# Minibinder Recognition of a Schistocerca Tetratricopeptide Repeat Protein

The target was tetratricopeptide repeat protein 32-like isoform X3 from Schistocerca.

Target sequence: MTSTNERRQLEMELTDLIDAENLRGKDAALAYNNRGHLRYLQVNFDGAIEDYDKAIANDPDLAVAYYNRGTVFYRLGKFEDALTDMEQAVRLEAKNGEFAEGLTACLTKKNQVIAK

Starting binder: SLQYFLFGPKGELTPEEKKLFLKFAKEYAAKYHRPALVIVLLKIFFPPDDEEVQEVIEELKEMLEEEQ

A model of the two together, with the target as the first chain:
């Protein structure tokens, strides 16, 4: 389990690599997706979304980046945005049960809002 | 593609899943010449006292030294 101080240190290390190595394509997408996740765990939701956006820009087929961004949108109560992202994650990796669970959660929440 | 490298430890990996994950991590680092990036990612995904992962990190550090 990574502590809060460890998460901050790893975020800084990853930031240094991003700056120093001029990452592109899949390398950049991996780096941004994981920094976004570190930011999410530190409750920096705006920074997490920014990084997931950069991950997707570098690799639009990176299913997990859509799932992760959708998770942040869900936590923020932006359920339509979350649903869009979860649908894309499932389209890209249909056999991923975790993505399917995320999609189901968004659909359930949308139905609750509509019903009320 | 090495998209399996995309999932951090959201939960526990089975021993078989972990072995496969570490295999792909080493392959990615070698194929794309990114041992430094992969080292940081493994530190994110796994605890520092994981001996199996630390052995892979040391292999990647050797690869990094060869590239410098």
């Amino acid at each position: 389990m990574t502590s809060t101080n460890e998460r901050r240190q790893l975020e800084m290390e990853l930031t240094d690599l991003i700056d120093a190595e001029n990452l592109r394509g899949k390398d950049a997408a991996l780096a941004y997706n994981n920094r976004g996740h570190l930011r999410y765990l530190q409750v920096n939701f705006d920074g997490a979304i920014e990084d997931y956006d950069k991950a997707i820009a570098n690799d639009p087929d990176l299913a997990v980046a859509y799932y992760n961004r959708g998770t942040v949108f869900y936590r923020l109560g932006k359920f339509e945005d979350a649903l869009t992202d979860m649908e894309q994650a499932v389209r890209l990796e249909a056999k991923n049960g975790e993505f399917a669970e995320g999609l189901t959660a968004c659909l359930t929440k949308k139905n609750q809002v509509i019903a009320k | 593609s090495l998209q399996y490298f995309l999932f951090g430890p959201k939960g526990e990996l089975t021993p078989e899943e972990k072995k496969l994950f570490l295999k792909f991590a080493k392959e990615y680092a070698a194929k794309y010449h990114r041992p430094a990036l992969v080292i940081v990612l493994l530190k994110i995904f796994f605890p520092p006292d994981d001996e199996e992962v630390q052995e892979v990190i040391e292999e990647l550090k050797e690869m990094l030294e060869e590239e410098q």

All structures and binding outcomes here were predicted from modeled complexes, not measured.

## Round 1: F7E

In the F7E variant, predicted recognition of the target was better. Phe7, in the binder's first helix, had rested against target Val64 and Phe99. Glu7 gave up those contacts and lay near the like-charged target Glu93, so the contacts did not explain the gain. F7E was carried forward.

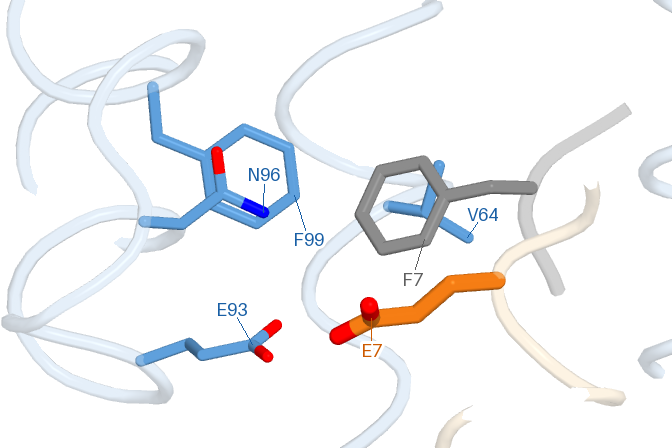
F7E (old side chain gray, new orange) with target Val64, Glu93, Asn96 and Phe99 in blue. Dashes in these pictures mark polar contacts in a single prediction; only those that persist from model to model count as bonds in the text.

## Round 2: L6I

According to the structural model, L6I left binding essentially unaffected. Both isomers lay against target Leu30, suggesting that this hydrophobic contact tolerated a change in branching. Binder Gln3 gained a hydrogen bond to target Glu93, with no net benefit, and Leu6 stayed.

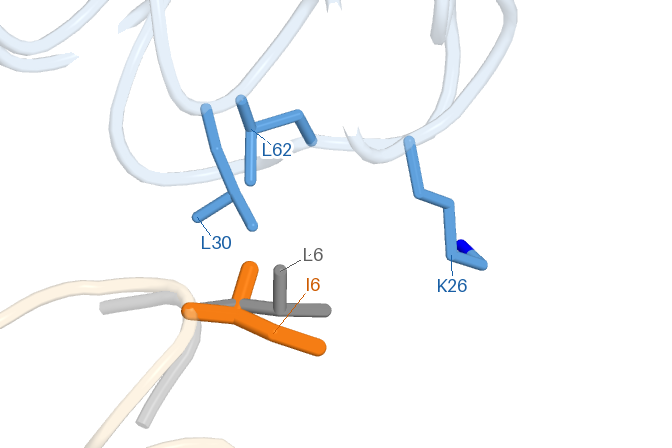
L6I with target Lys26, Leu30 and Leu62.

## Round 3: L41M

Following L41M, the binder was predicted to bind far more weakly. Methionine met the same target residues from the third helix as leucine had, Leu30 and Asn34. The contacts offered no explanation, although a flexible, unbranched chain may have fitted less snugly. Leu41 was retained.

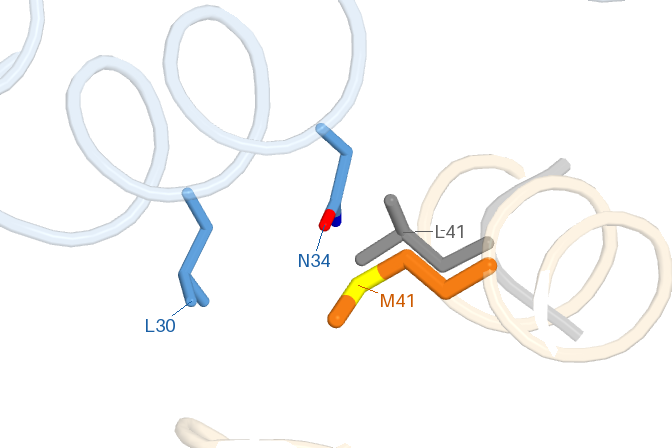
L41M with target Leu30 and Asn34.

## Round 4: K43R+P48Y

In the K43R+P48Y variant, modeled recognition was much poorer. Lys43, in the third helix, had lain along target Leu10 and formed a salt bridge with Glu13, while the binder's loop residue Pro48 only grazed target Glu6. Although arginine preserved the charge, the variant could not be placed reliably, and either mutation could have been responsible. Both were dropped.

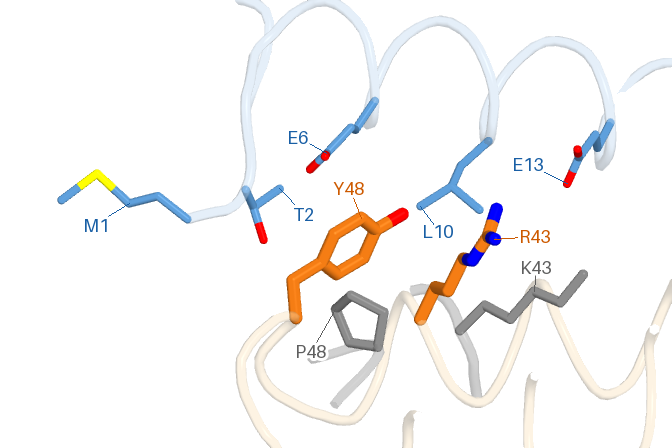
K43R+P48Y with target Glu6, Leu10 and Glu13.

## Round 5: Y28F+A36V

The structural model indicated that Y28F+A36V sharply decreased binding. Tyr28, in the second helix, had hydrogen-bonded to target Asp27 and leaned on Leu30; binder Ala36 had sat at the edge of target Leu17 and Glu21. No dependable binding arrangement emerged. Loss of the hydroxyl and crowding by valine were both plausible causes, and the pair was discarded.

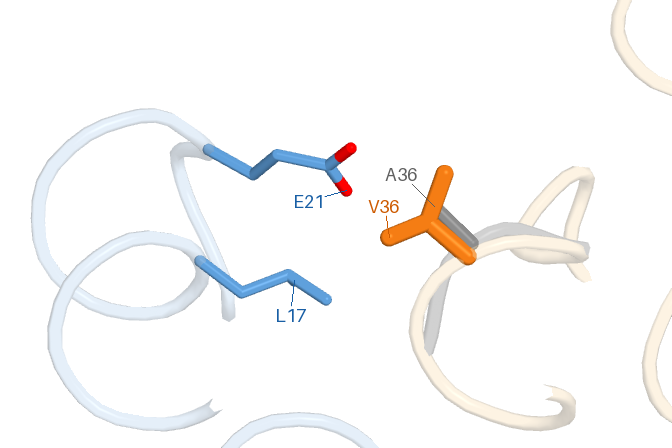
A36V overlaid on the earlier design's pose, with target Leu17 and Glu21.

## Round 6: Q3F+L20E

Following Q3F+L20E, the binder was expected to bind more weakly. Gln3 had brushed target Glu93, whereas Phe3 found no lasting partner. Position 20, in the second helix, made no consistent target contact as either residue, and binder Phe5 gained contact with target Leu30. These changes did little to explain the decline. Neither mutation was kept.

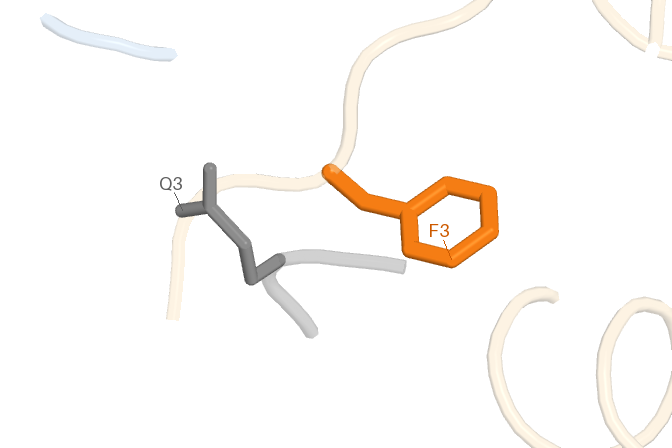
Q3F with the old binder overlaid on the new pose and no target residue close enough to draw.

## Round 7: L6F+V40K

In the L6F+V40K variant, predicted recognition was far poorer. Leu6 had touched target Leu30, and Val40, in the third helix, had nestled against target Glu13 and Leu14. The new complex could not be modeled with confidence. A bulky ring at the first site or a long, charged chain at the second may have disrupted the fit. The pair was dropped.

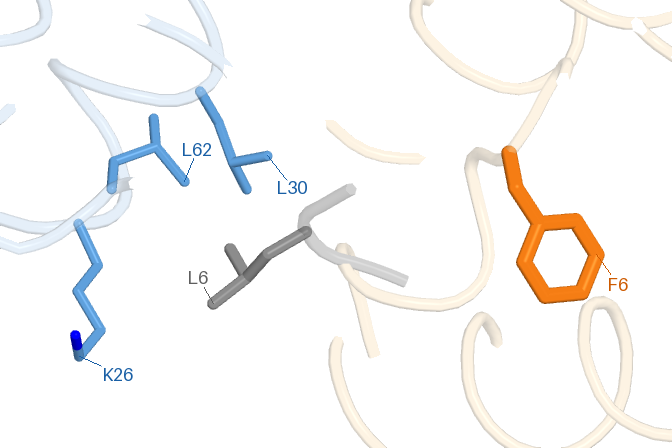
L6F overlaid on the earlier design's pose, with target Lys26, Leu30 and Leu62.

## Round 8: K43G+F45N

According to the model, K43G+F45N greatly decreased binding. Glycine removed the side chain that had engaged target Leu10 and Glu13, and asparagine replaced a ring that had rested on target Asn34. The variant's position on the target was uncertain. Lost contacts could have contributed, as could the poor helix-forming tendency of both new residues. Lys43 and Phe45 stayed.

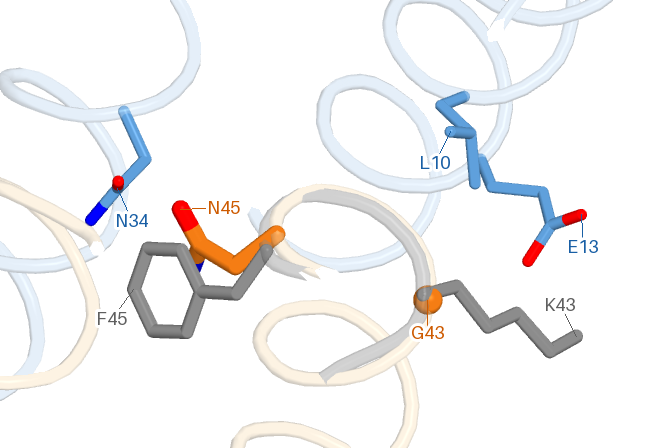
K43G+F45N overlaid on the earlier design's pose, with target Leu10, Glu13 and Asn34.

## Round 9: E7Y

Following E7Y, predicted binding was weaker. Tyrosine removed the like-charge pairing with target Glu93 and settled against target His37 instead. Together with round 1, this suggested that glutamate suited the site better than an aromatic ring, despite the apparent repulsion. Glu7 was retained.

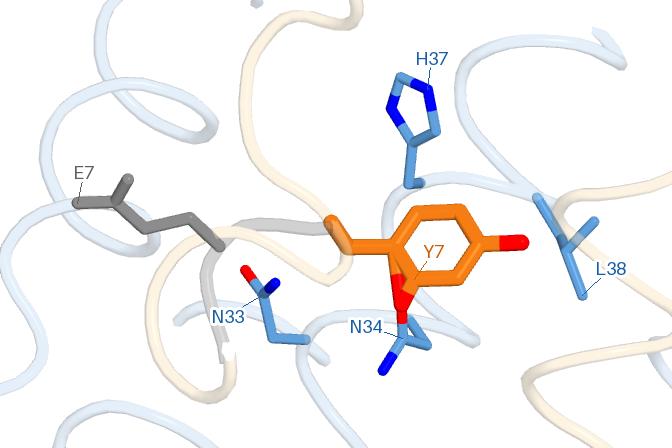
E7Y with the old binder overlaid on the new pose, near target Asn33, Asn34, His37 and Leu38.

## Round 10: L6F+L37I

In the L6F+L37I variant, computed recognition was much poorer. Leu6 had met target Leu30, while Leu37, in the third helix, had fitted among target Leu17, Asp27 and Ala31. No reliable complex emerged. The shared outcome with round 7 cast suspicion on Phe6, but it was never tested alone, and isoleucine's different shape could also have mattered. Neither mutation advanced.

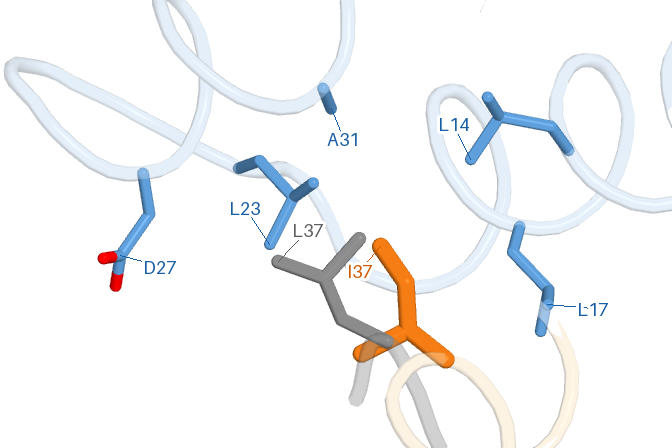
L37I with target Leu14, Leu17, Leu23, Asp27 and Ala31.

## Round 11: E7Y+R34Q

The structural model predicted a large decrease in binding for E7Y+R34Q. This time Tyr7 contacted target Val64 and hydrogen-bonded to Glu93. The binder's loop residue Arg34 had formed salt bridges with target Glu21 and Asp27 and touched Leu23; neutral Gln34 merely rested against Asp27. A new salt bridge from binder Lys10 to target Glu98 did not compensate. The decline exceeded that of E7Y alone, suggesting that Arg34's charge mattered. Both mutations were dropped.

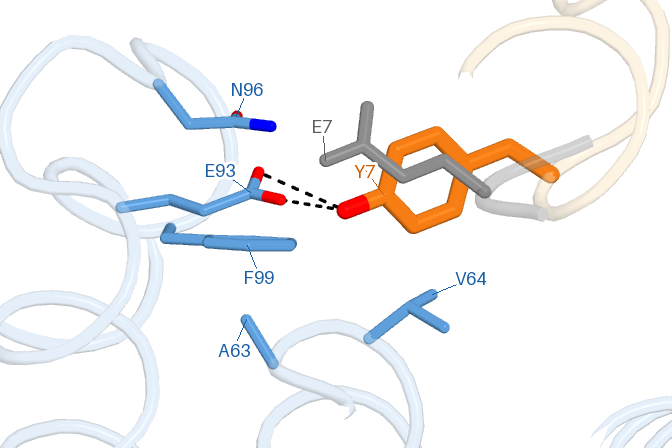
E7Y with target Val64, Glu93, Asn96 and Phe99.

## Round 12: L2F+Y32H

Following L2F+Y32H, the binder was predicted to bind more strongly. Neither leucine nor phenylalanine at position 2, in the first helix, held a consistent target contact. In the second helix, His32 only skimmed target Asp27, as Tyr32 had. The contacts left the gain unexplained, and both mutations joined F7E in the best design so far.

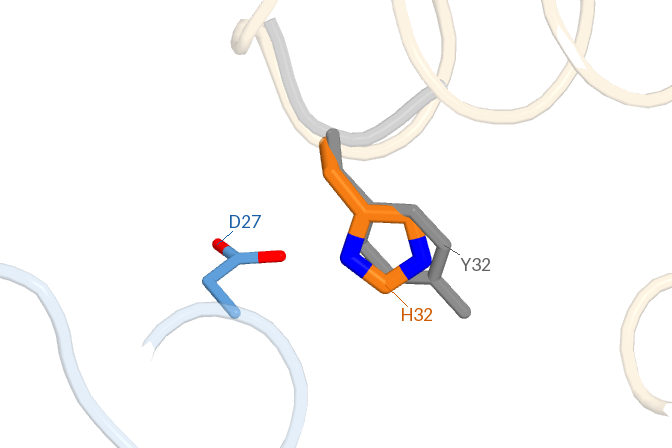
Y32H with target Asp27.

## Round 13: L6A+L41I

In the L6A+L41I variant, predicted recognition was far better. Ala6 traded leucine's firm contact with target Leu30 for light touches on Leu30, Asn33, Leu62 and Val64. Ile41 kept target Leu30, but both it and binder Phe45 lost their hold on target Asn34. Meanwhile, binder Phe2 reached target Leu30, and binder Gln3 met target Leu62 and hydrogen-bonded to the Asp61 backbone. The smaller alanine may have let the first helix settle closer, although neither mutation was tested separately. Both were carried forward.

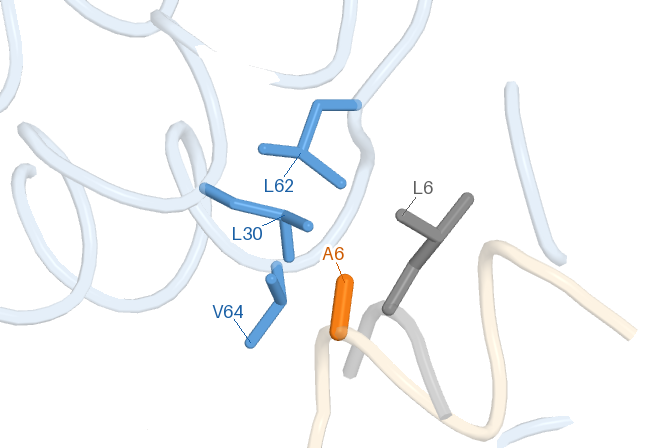
L6A with target Leu30, Leu62 and Val64.

## Round 14: F2L+E7A

According to the model, F2L+E7A decreased binding. Phe2 had spanned target Lys26 and Leu30; leucine reached only Lys26. In the best design so far, Glu7 lay against target Val64 and Phe99 and hydrogen-bonded to Asn96. Ala7 instead touched target His37, with backbone hydrogen bonds to target Asn33, Asn34 and Asn68. Binder Ile41 also lost target Leu30. Either smaller side chain may have loosened the fit, and neither was kept.

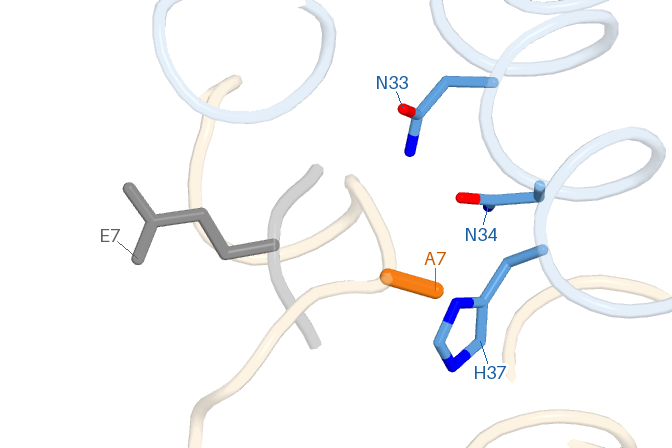
E7A with the old binder overlaid on the new pose, near target Asn33, Asn34 and His37.

## Round 15: Y28R+F45L

Following Y28R+F45L, modeled binding was far weaker. Arg28 replaced tyrosine's hydrogen bonds to the side chain and backbone of target Asp27 with a salt bridge, while still touching Leu30. Leu45, like Phe45, only grazed target Asn34. The binder shifted, separating its Phe2 from target Lys26 and its Glu7 from target Val64. The new charge pairing apparently could not offset this rearrangement, and both mutations were discarded.

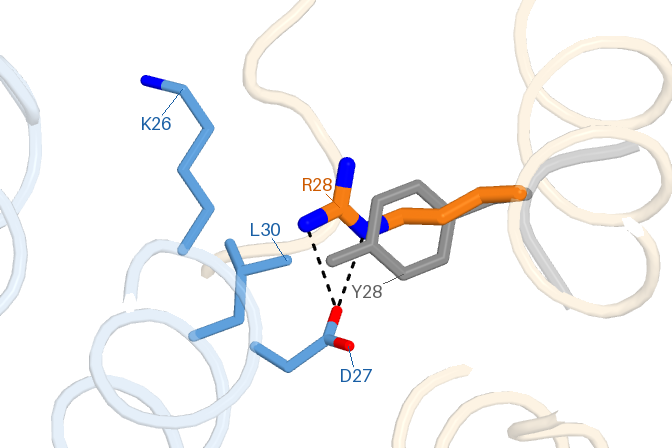
Y28R with target Lys26, Asp27 and Leu30.

## Round 16: V40T

In the V40T variant, predicted recognition was much poorer. Valine had fitted against target Glu13 and Leu14, whereas threonine scarcely reached Glu13. The binder moved, and its Arg34 lost a hydrogen bond to the backbone of target Asn22. Because threonine is about valine's size but swaps a methyl for a hydroxyl, the result suggested a need for nonpolar character. Val40 stayed.

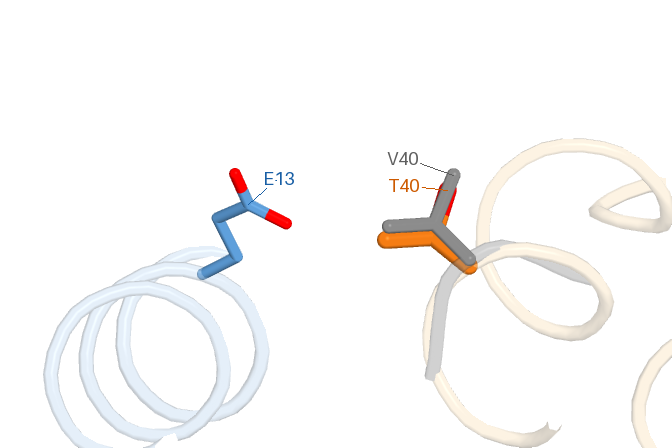
V40T with the old binder overlaid on the new pose, near target Glu13.

## Round 17: A6V+E7L

The structural model indicated that A6V+E7L sharply decreased binding. Val6 exchanged alanine's light contacts for firmer ones with target Val64, Tyr67 and Phe99, but Leu7 kept none of glutamate's partners. Binder Gln3, Lys10 and Arg34 lost polar links to target Ala63, Glu98 and Asn22, respectively. Either mutation may have displaced the first helix, and the pair was dropped.

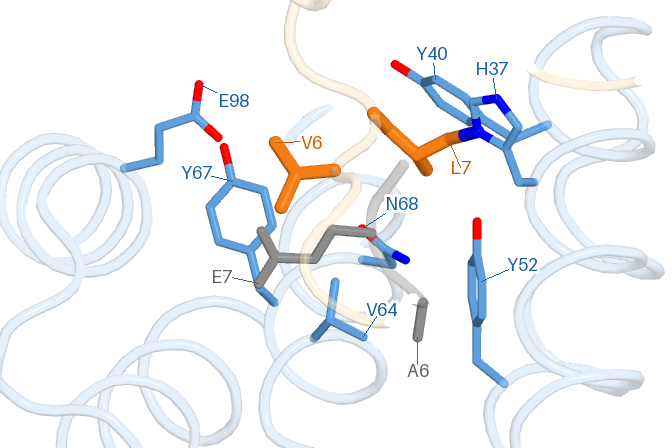
A6V+E7L with the old binder overlaid on the new pose, near target His37, Val64, Tyr67 and Glu98.

## What the target favored

The best design overall came from round 13 and carried L2F+L6A+F7E+Y32H+L41I. Its complex was modeled with confidence, and it was predicted to bind far more strongly than the starting binder.

Final binder: SFQYFAEGPKGELTPEEKKLFLKFAKEYAAKHHRPALVIVILKIFFPPDDEEVQEVIEELKEMLEEEQ

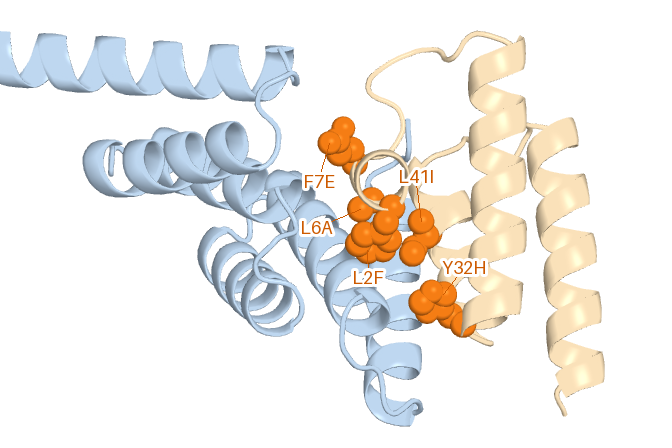
The final complex, with the target pale blue, the binder pale orange and side chains changed from the start as orange spheres.

The predictions favored branched, nonpolar side chains along the binder's third helix. Leu37, Val40, Ile41 and Ile44 covered a largely hydrophobic target surface that included Leu10, Leu14, Leu17, Leu30 and Leu38. Threonine at position 40 and methionine at 41 were each costly on their own.

Polar groups bordered this core. Binder Arg34 paired with target Glu21 and Asp27, and binder Lys43 with target Glu13, while binder Tyr28 and His32 hydrogen-bonded to target Asp27. Every variant that replaced Tyr28, Arg34 or Lys43 fared far worse in the models, although each carried a second mutation.

In the first helix, the favored combination placed aromatic Phe2 and Phe5 against target Leu30, Gln3 at the backbone of target Asp61 and Ala63, and a small alanine at position 6. Binder Glu7 hydrogen-bonded to target Asn96, and Lys10, in the following loop, paired with target Glu98. The predictions argued against an aromatic ring at position 7 and, less certainly, at position 6. They also cautioned against removing Glu7 merely because an acidic target residue lay nearby.